# Antibody variants against the RNA-binding protein KhpA

This site on KhpA posed a problem of mixed chemistry: acidic strands lay beside arginine-rich helices and loops, with hydrophobic side chains among them. A binder had to cover that surface while compensating charged groups for the water they lost.

Target sequence: MSDGKIVESVVTYITKQIVDDADTVEVEVASDGPDAVVAEVRTAKSDMGRVIGRRGRVARAIRSVARAAGDEEGLSVQVEFLD

Starting antibody Fv: VH: QVQLQESGPGLVAPSQSLSITCTVSGFRLTLYGVNWVRQPPGKGLEWLGMISSDGETNYNSALKSRLSISKDNSKSQVFLKMNSLHTDDTARYYCARISEKKLNYWGQGTTVTVSS VL: DIVLTQSPASLSASVGETVTITCRASGNIDDNLAWYQQKQGKSPQLLVYYAAILEDGVPSRFSGSGSGTQYSLKINSLQPDDFGSYYCQHQSDLSTFGGGTKLEIK

Backbone model:
Amino acid sequence: MSDGKIVESVVTYITKQIVDDADTVEVEVASDGPDAVVAEVRTAKSDMGRVIGRRGRVARAIRSVARAAGDEEGLSVQVEFLD
Amino acid sequence: QVQLQESGPGLVAPSQSLSITCTVSGFRLTLYGVNWVRQPPGKGLEWLGMISSDGETNYNSALKSRLSISKDNSKSQVFLKMNSLHTDDTARYYCARISEKKLNYWGQGTTVTVSS
Amino acid sequence: DIVLTQSPASLSASVGETVTITCRASGNIDDNLAWYQQKQGKSPQLLVYYAAILEDGVPSRFSGSGSGTQYSLKINSLQPDDFGSYYCQHQSDLSTFGGGTKLEIK
Repeated sequence: MSDGKIVESVVTYITKQIVDDADTVEVEVASDGPDAVVAEVRTAKSDMGRVIGRRGRVARAIRSVARAAGDEEGLSVQVEFLD
Repeated sequence: QVQLQESGPGLVAPSQSLSITCTVSGFRLTLYGVNWVRQPPGKGLEWLGMISSDGETNYNSALKSRLSISKDNSKSQVFLKMNSLHTDDTARYYCARISEKKLNYWGQGTTVTVSS
Repeated sequence: DIVLTQSPASLSASVGETVTITCRASGNIDDNLAWYQQKQGKSPQLLVYYAAILEDGVPSRFSGSGSGTQYSLKINSLQPDDFGSYYCQHQSDLSTFGGGTKLEIK
């Protein structure tokens, strides 16, 4: 059974490229049912706007890449950006 | 599946204190914050305050002197206390999970009536 | 503290019409605005966040727009199920809700 390592790695990498404080970025992948995971993403409080982007465009792009990474592992993926 | 459920006293006398418990499941309070919102009968939503995943609290400025929010991460419970109740504090009280600056999961709410 | 002013306070429209509800902020909120629907006797439900992101499961006839201090919720092709109250909300260290808009379907 896949544990979401690809999803974790991809979401972590992309998030670190977007934020100012890459060292604060933490991503945890948790089960959301059979063949489903949630990537729970923490950033510095000041970086939340960068991860979301204007009209949510950055968050939408991150989610699209996360879903593609999930497809490689047979997982459906949701992403939550923690406050 | 994410759930929140409020439990409160129903009826409370003026000048006394209100205590409401929000019991959560399907997520960890160490990762997500919780907000408290109330709604007086026939009126709009009023934000009361929040507690963040790391335990930091913020309160509605108009109510701050009467409010206290705390939590027990191991019991998955968040607590709201409001002192010096007035009849104007009669409302339905909700807790809601915050993520990405949005309240995407709400409890069903509990009605509190402040009356002699 | 940020104040949100919603307009109109109430609105009547027919099934199939398009309506727009507005929310003005007292200062720039940088798209940190959410929209909620509340049906009578129920908890609020998230429709839109970050001004324009539609929550999963929300029909595409709902859309959010705006920037800076001016934001709108648009409902295309109204359905009978859209009756209820709508609230905008801004979240920072503090939070606030708009006064609400009651939508009545003719």

All structures and outcomes were computed, and none was checked by experiment. H: and L: mark the antibody's heavy and light chains, each numbered sequentially, and unprefixed numbered residues belong to KhpA. Each variant was built on and compared with the reference, the best design up to that point.

## H:Tyr32 to Phe

With H:Tyr32 to Phe, predicted affinity fell below that of the starting reference. This CDR-H1 tyrosine had hydrogen-bonded to Glu40 and rested against Glu40 and Leu82. The variant could not be placed reliably, but the result suggested that the hydroxyl mattered.

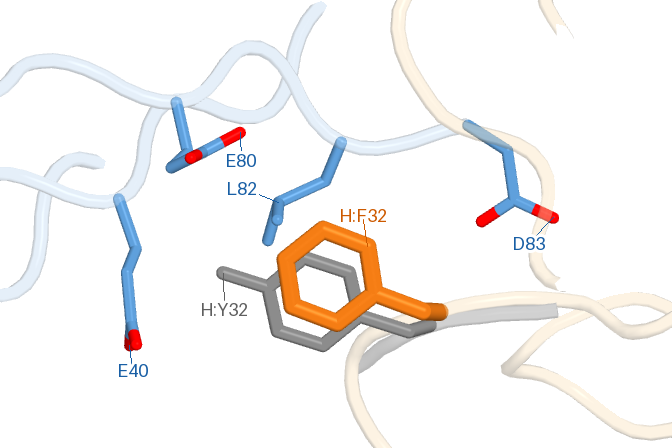
H:Tyr32 (gray) to Phe (orange), with target residues Glu40, Glu80 and Leu82 (blue). Throughout, dashed lines are the polar contacts of just the one model drawn; the text follows the consensus of the predictions, so the two can differ.

## H:Leu31 to Val, H:Tyr32 to Pro, H:Glu100 to Gly

These three edits brought a large predicted regression and left the pose uncertain. Both CDR-H1 residues had touched Leu82, while H:Glu100 in CDR-H3 had paired with Arg63 and contacted Ile52 and Phe81. Proline and glycine may also have disturbed the loops, but no single edit could be blamed.

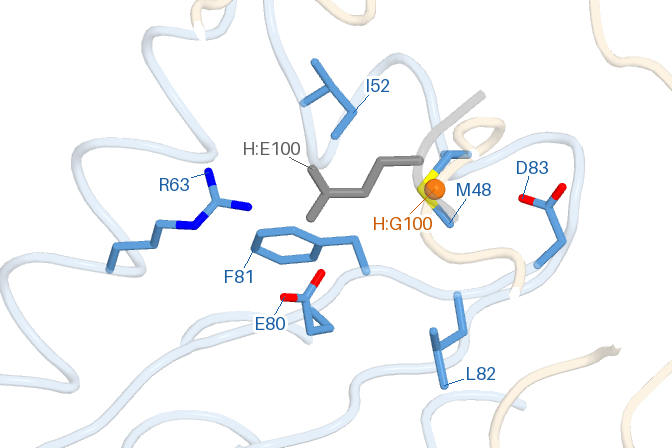
H:Glu100 to Gly, with Ile52, Arg63 and Phe81.

## L:Tyr50 to Trp

After L:Tyr50 to Trp, the interface was predicted to be more stable, and this variant became the reference. The CDR-L2 tyrosine had leaned on Ile52. The larger indole reached Met48 too, probably burying more nonpolar surface. Elsewhere, H:Lys101 gained a salt bridge to Asp83.

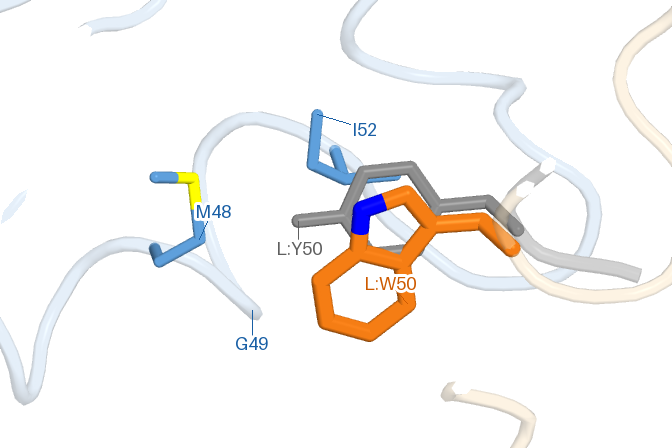
L:Tyr50 to Trp, with Met48 and Ile52.

## H:Arg28 to Gln, H:Leu31 to Phe, H:Tyr32 to Asn

Together, these CDR-H1 edits sharply lowered predicted affinity, and no dependable pose emerged. They removed the charge that had paired with Glu28, the leucine against Leu82 and the phenol bonded to Glu40. Any of these losses could have contributed.

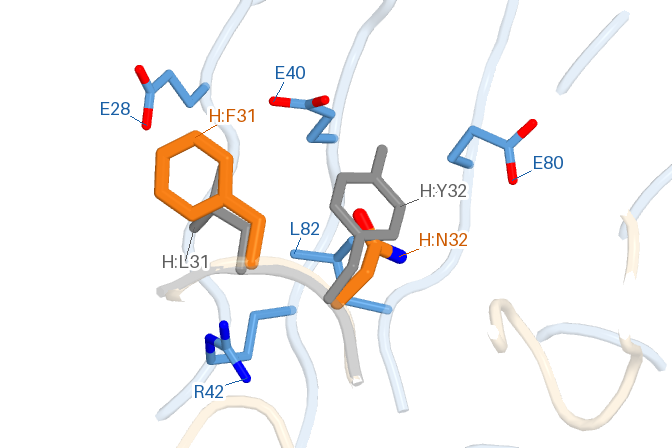
H:Leu31 to Phe and H:Tyr32 to Asn, laid onto the earlier pose, with Glu40 and Leu82.

## L:Ala52 to Asp

With L:Ala52 to Asp, computed affinity diminished. The CDR-L2 alanine had made no steady contact, whereas aspartate paired with Arg54 and hydrogen-bonded to the Arg55 backbone. However, the salt bridge from H:Lys102 to Glu80 disappeared, perhaps outweighing the local gain.

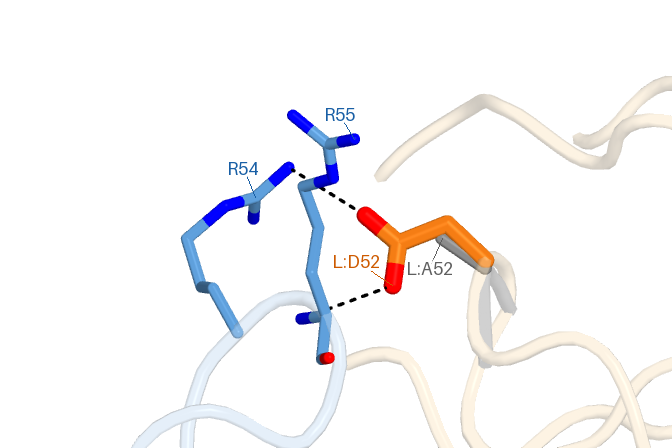
L:Ala52 to Asp, with Arg54 and Arg55, the old binder laid onto the new pose.

## H:Lys101 to Met

H:Lys101 to Met was a predicted step back from the reference. This CDR-H3 position kept its backbone hydrogen bond to Asp83 but lost the salt bridge, suggesting that the charge had been useful here.

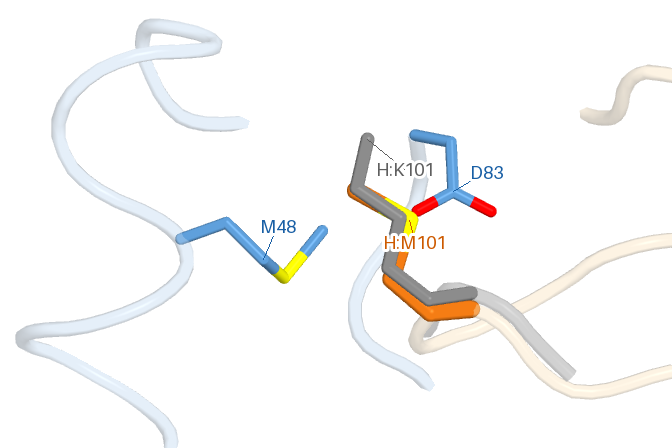
H:Lys101 to Met, with Met48 and Asp83.

## H:Ser53 to Glu

The modelled interface was less stable after H:Ser53 to Glu. The CDR-H2 serine had only grazed Arg42 and Asp83, while glutamate formed a salt bridge with Arg42. The contacts did not explain the decline.

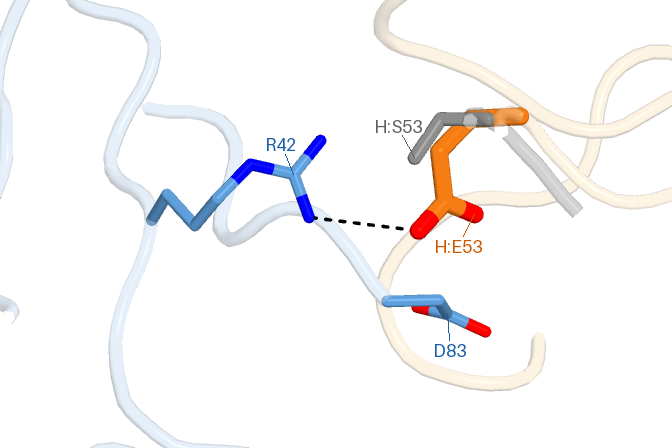
H:Ser53 to Glu, with Arg42 and Asp83.

## L:Trp50 to Asn

L:Trp50 to Asn greatly reduced expected affinity and left the binder's placement unresolved. A small polar amide presumably could not replace an aromatic ring against Met48 and Ile52.

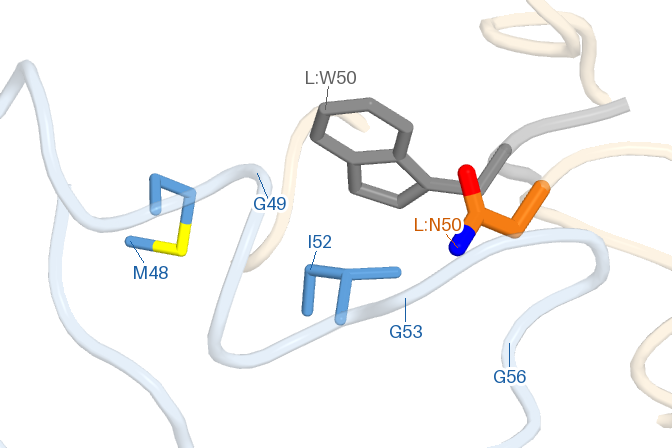
L:Trp50 to Asn, with Met48 and Ile52.

## H:Arg28 to Ser, H:Ser53 to Thr, H:Ile98 to Phe

With these edits, predicted affinity dropped far below the reference. H:Arg28 had paired with Glu28, whereas H:Ser53 and the CDR-H3 residue H:Ile98 had scarcely met the target. Lost charge or added bulk might have been responsible, but the pose was unreliable and the edits were not separated.

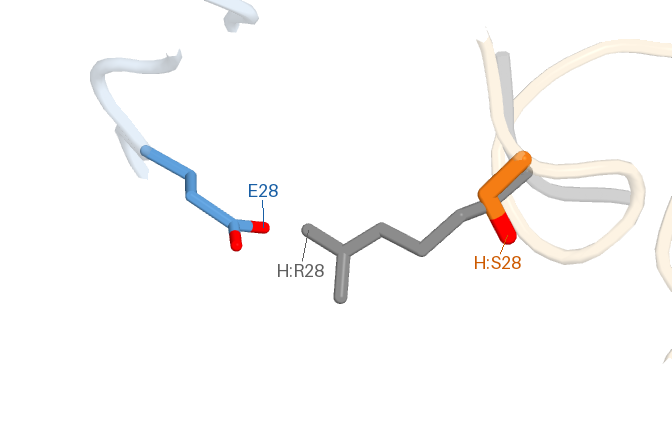
H:Arg28 to Ser, with Glu28.

## H:Leu31 to Arg

H:Leu31 to Arg was a predicted improvement and joined L:Trp50 in the reference. Arginine preserved leucine's contact with Leu82 and added salt bridges to Glu26, Glu28 and Glu40. Its hydrocarbon stem and charged tip apparently suited this patch well enough to offset the nearby Arg42.

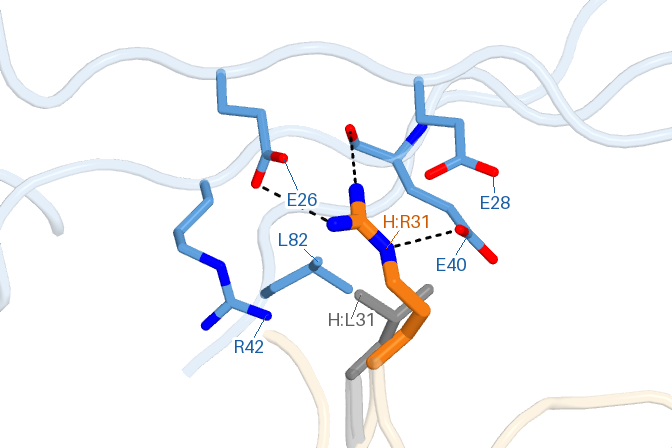
H:Leu31 to Arg, with Glu26, Glu28, Glu40, Arg42 and Leu82.

## L:Trp50 to Tyr, L:Ala52 to Asp, L:Ile53 to Asn

After these CDR-L2 edits, the interface was computed to be more stable, and all three were carried forward. In the preceding reference, L:Trp50 had touched Ile52, L:Ile53 had touched Gly56, and L:Ala52 had lacked a steady partner. Now L:Tyr50 lay against Ile52, Arg55 and Gly56, L:Asp52 paired with Arg55 and Arg57, and L:Asn53 hydrogen-bonded to Arg57, Arg60 and the Arg55 backbone.

L:Asp31 also gained a salt bridge to Arg55, although CDR-H3 lost hydrogen bonds to Phe81. Since L:Asp52 alone had scored worse, and tyrosine had earlier trailed tryptophan, the benefit probably depended on the surrounding residues.

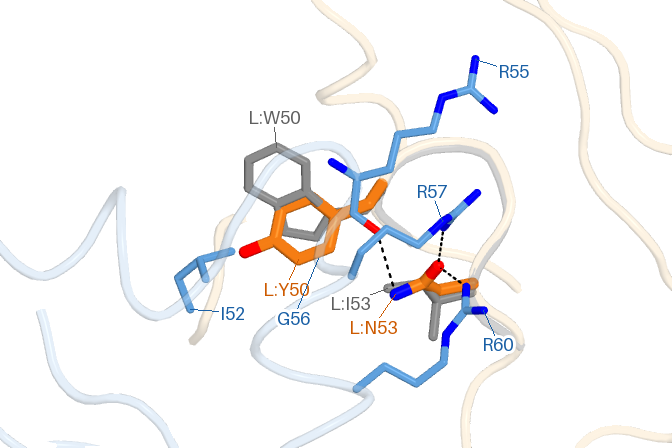
L:Trp50 to Tyr and L:Ile53 to Asn, with Ile52, Arg55, Arg57 and Arg60, the old binder laid onto the new pose.

## L:Asp52 to Tyr, L:Asn53 to Gln, L:Asp56 to Glu

This combination lowered predicted affinity. L:Tyr52 touched Arg55 but lacked the aspartate's salt bridges. L:Gln53 kept the bond to the Arg55 backbone but lost those to Arg57 and Arg60, and L:Glu56 gave up a salt bridge to Arg67. Poorer pairing with the arginines was the likely collective cause.

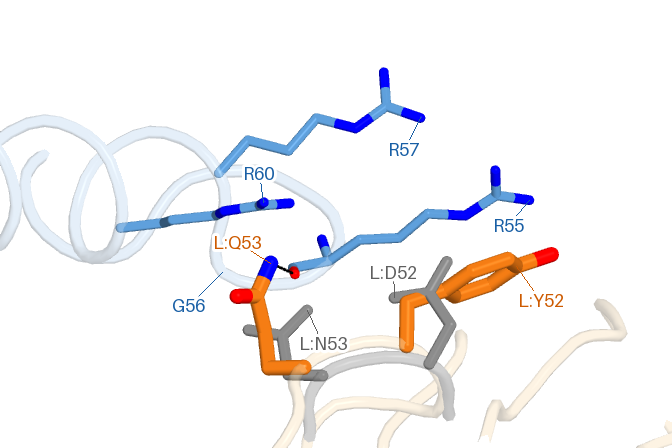
L:Asp52 to Tyr and L:Asn53 to Gln, with Arg55, Arg57 and Arg60.

## L:Asn53 to Trp

With L:Asn53 to Trp, modelled affinity fell steeply. The indole rested on Arg60 without asparagine's hydrogen bonds, and L:Asp52 lost its bridge to Arg57. Bulk seemed a poor substitute for this polar network.

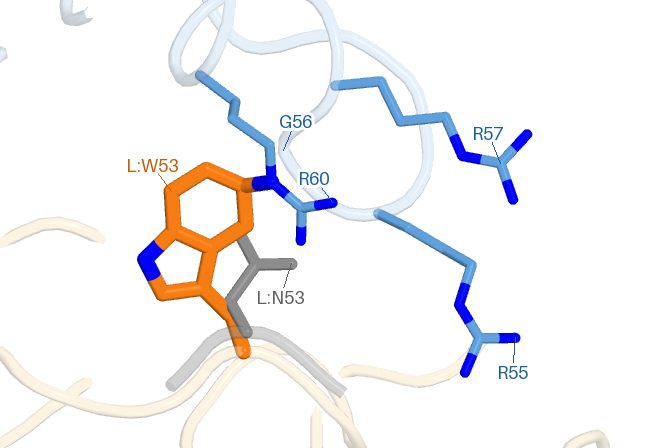
L:Asn53 to Trp, with Arg55, Arg57 and Arg60.

## H:Arg97 to Lys

H:Arg97 to Lys was a large predicted regression. The CDR-H3 arginine had formed a salt bridge with Glu80, which lysine hardly reached, and H:Arg31 also lost its bridge to Glu26. With charge conserved, arginine's length and forked tip probably made the difference.

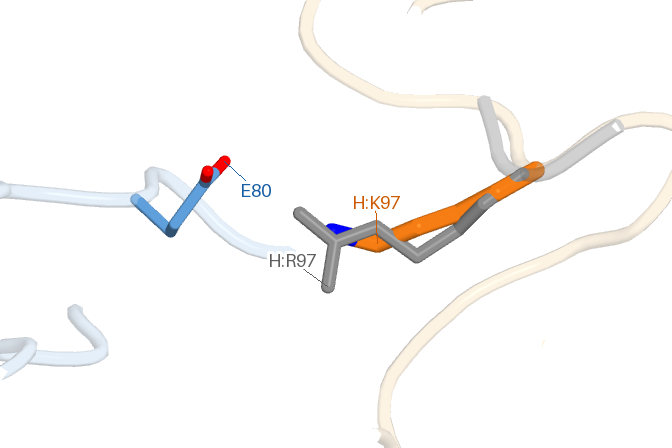
H:Arg97 to Lys, with Glu80.

## H:Arg31 to Glu

The interface after H:Arg31 to Glu was predicted to be far less stable. Contact with Leu82 survived and a backbone hydrogen bond to Asp83 appeared, but the salt bridges gave way to likely repulsion from Glu28 and Glu40. H:Arg28 and H:Tyr32 also lost their contacts with Glu40.

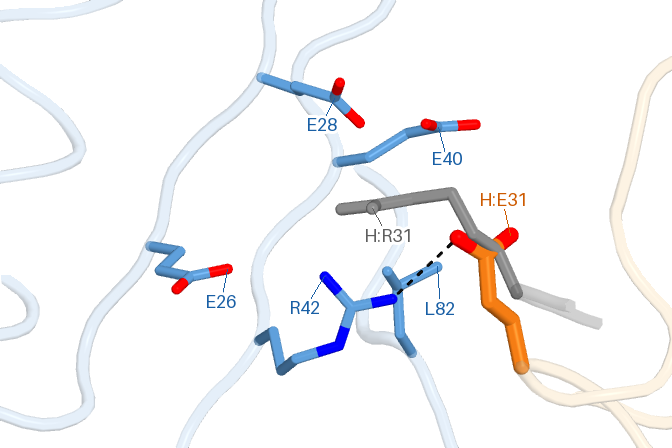
H:Arg31 to Glu, with Glu26, Glu28, Glu40 and Leu82.

## The final design

The best design combined H:Leu31 to Arg, L:Ala52 to Asp and L:Ile53 to Asn, with L:Tyr50 restored. Its predicted interface was confidently placed and ranked far above the start.

Final sequence: VH: QVQLQESGPGLVAPSQSLSITCTVSGFRLTRYGVNWVRQPPGKGLEWLGMISSDGETNYNSALKSRLSISKDNSKSQVFLKMNSLHTDDTARYYCARISEKKLNYWGQGTTVTVSS VL: DIVLTQSPASLSASVGETVTITCRASGNIDDNLAWYQQKQGKSPQLLVYYADNLEDGVPSRFSGSGSGTQYSLKINSLQPDDFGSYYCQHQSDLSTFGGGTKLEIK

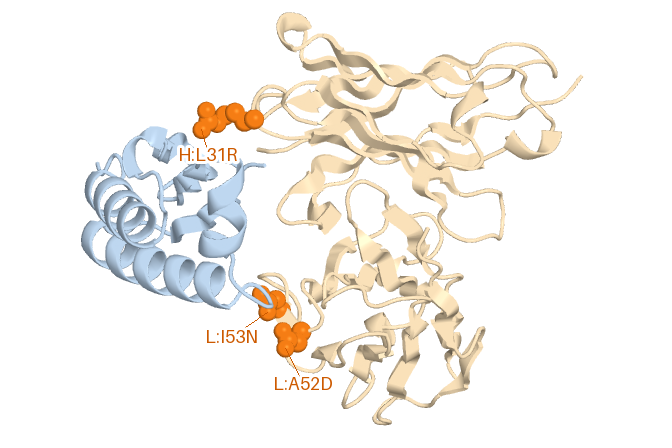
The final complex, with KhpA pale blue, the binder pale orange and side chains that differ from the start as orange spheres.

## What KhpA asked of a binder

On the acidic strands, the predictions favored arginine: H:Arg31 at Glu26, Glu28 and Glu40, with H:Arg28 alongside, and H:Arg97 at Glu80. They also favored H:Tyr32, with its hydroxyl at Glu40. H:Glu100 paired with Arg63 but was never edited alone.

In the light chain, they favored an aromatic ring at L:50 against Ile52, and the short polar pair L:Asp52 and L:Asn53 facing Arg55, Arg57 and Arg60, with L:Asp56 at Arg67.

They disfavored an acid at H:31 or H:53, lysine at H:97, methionine at H:101, a small amide at L:50 and tryptophan at L:53. A new salt bridge did not ensure better predicted binding, so each had to be judged with the rest of the interface.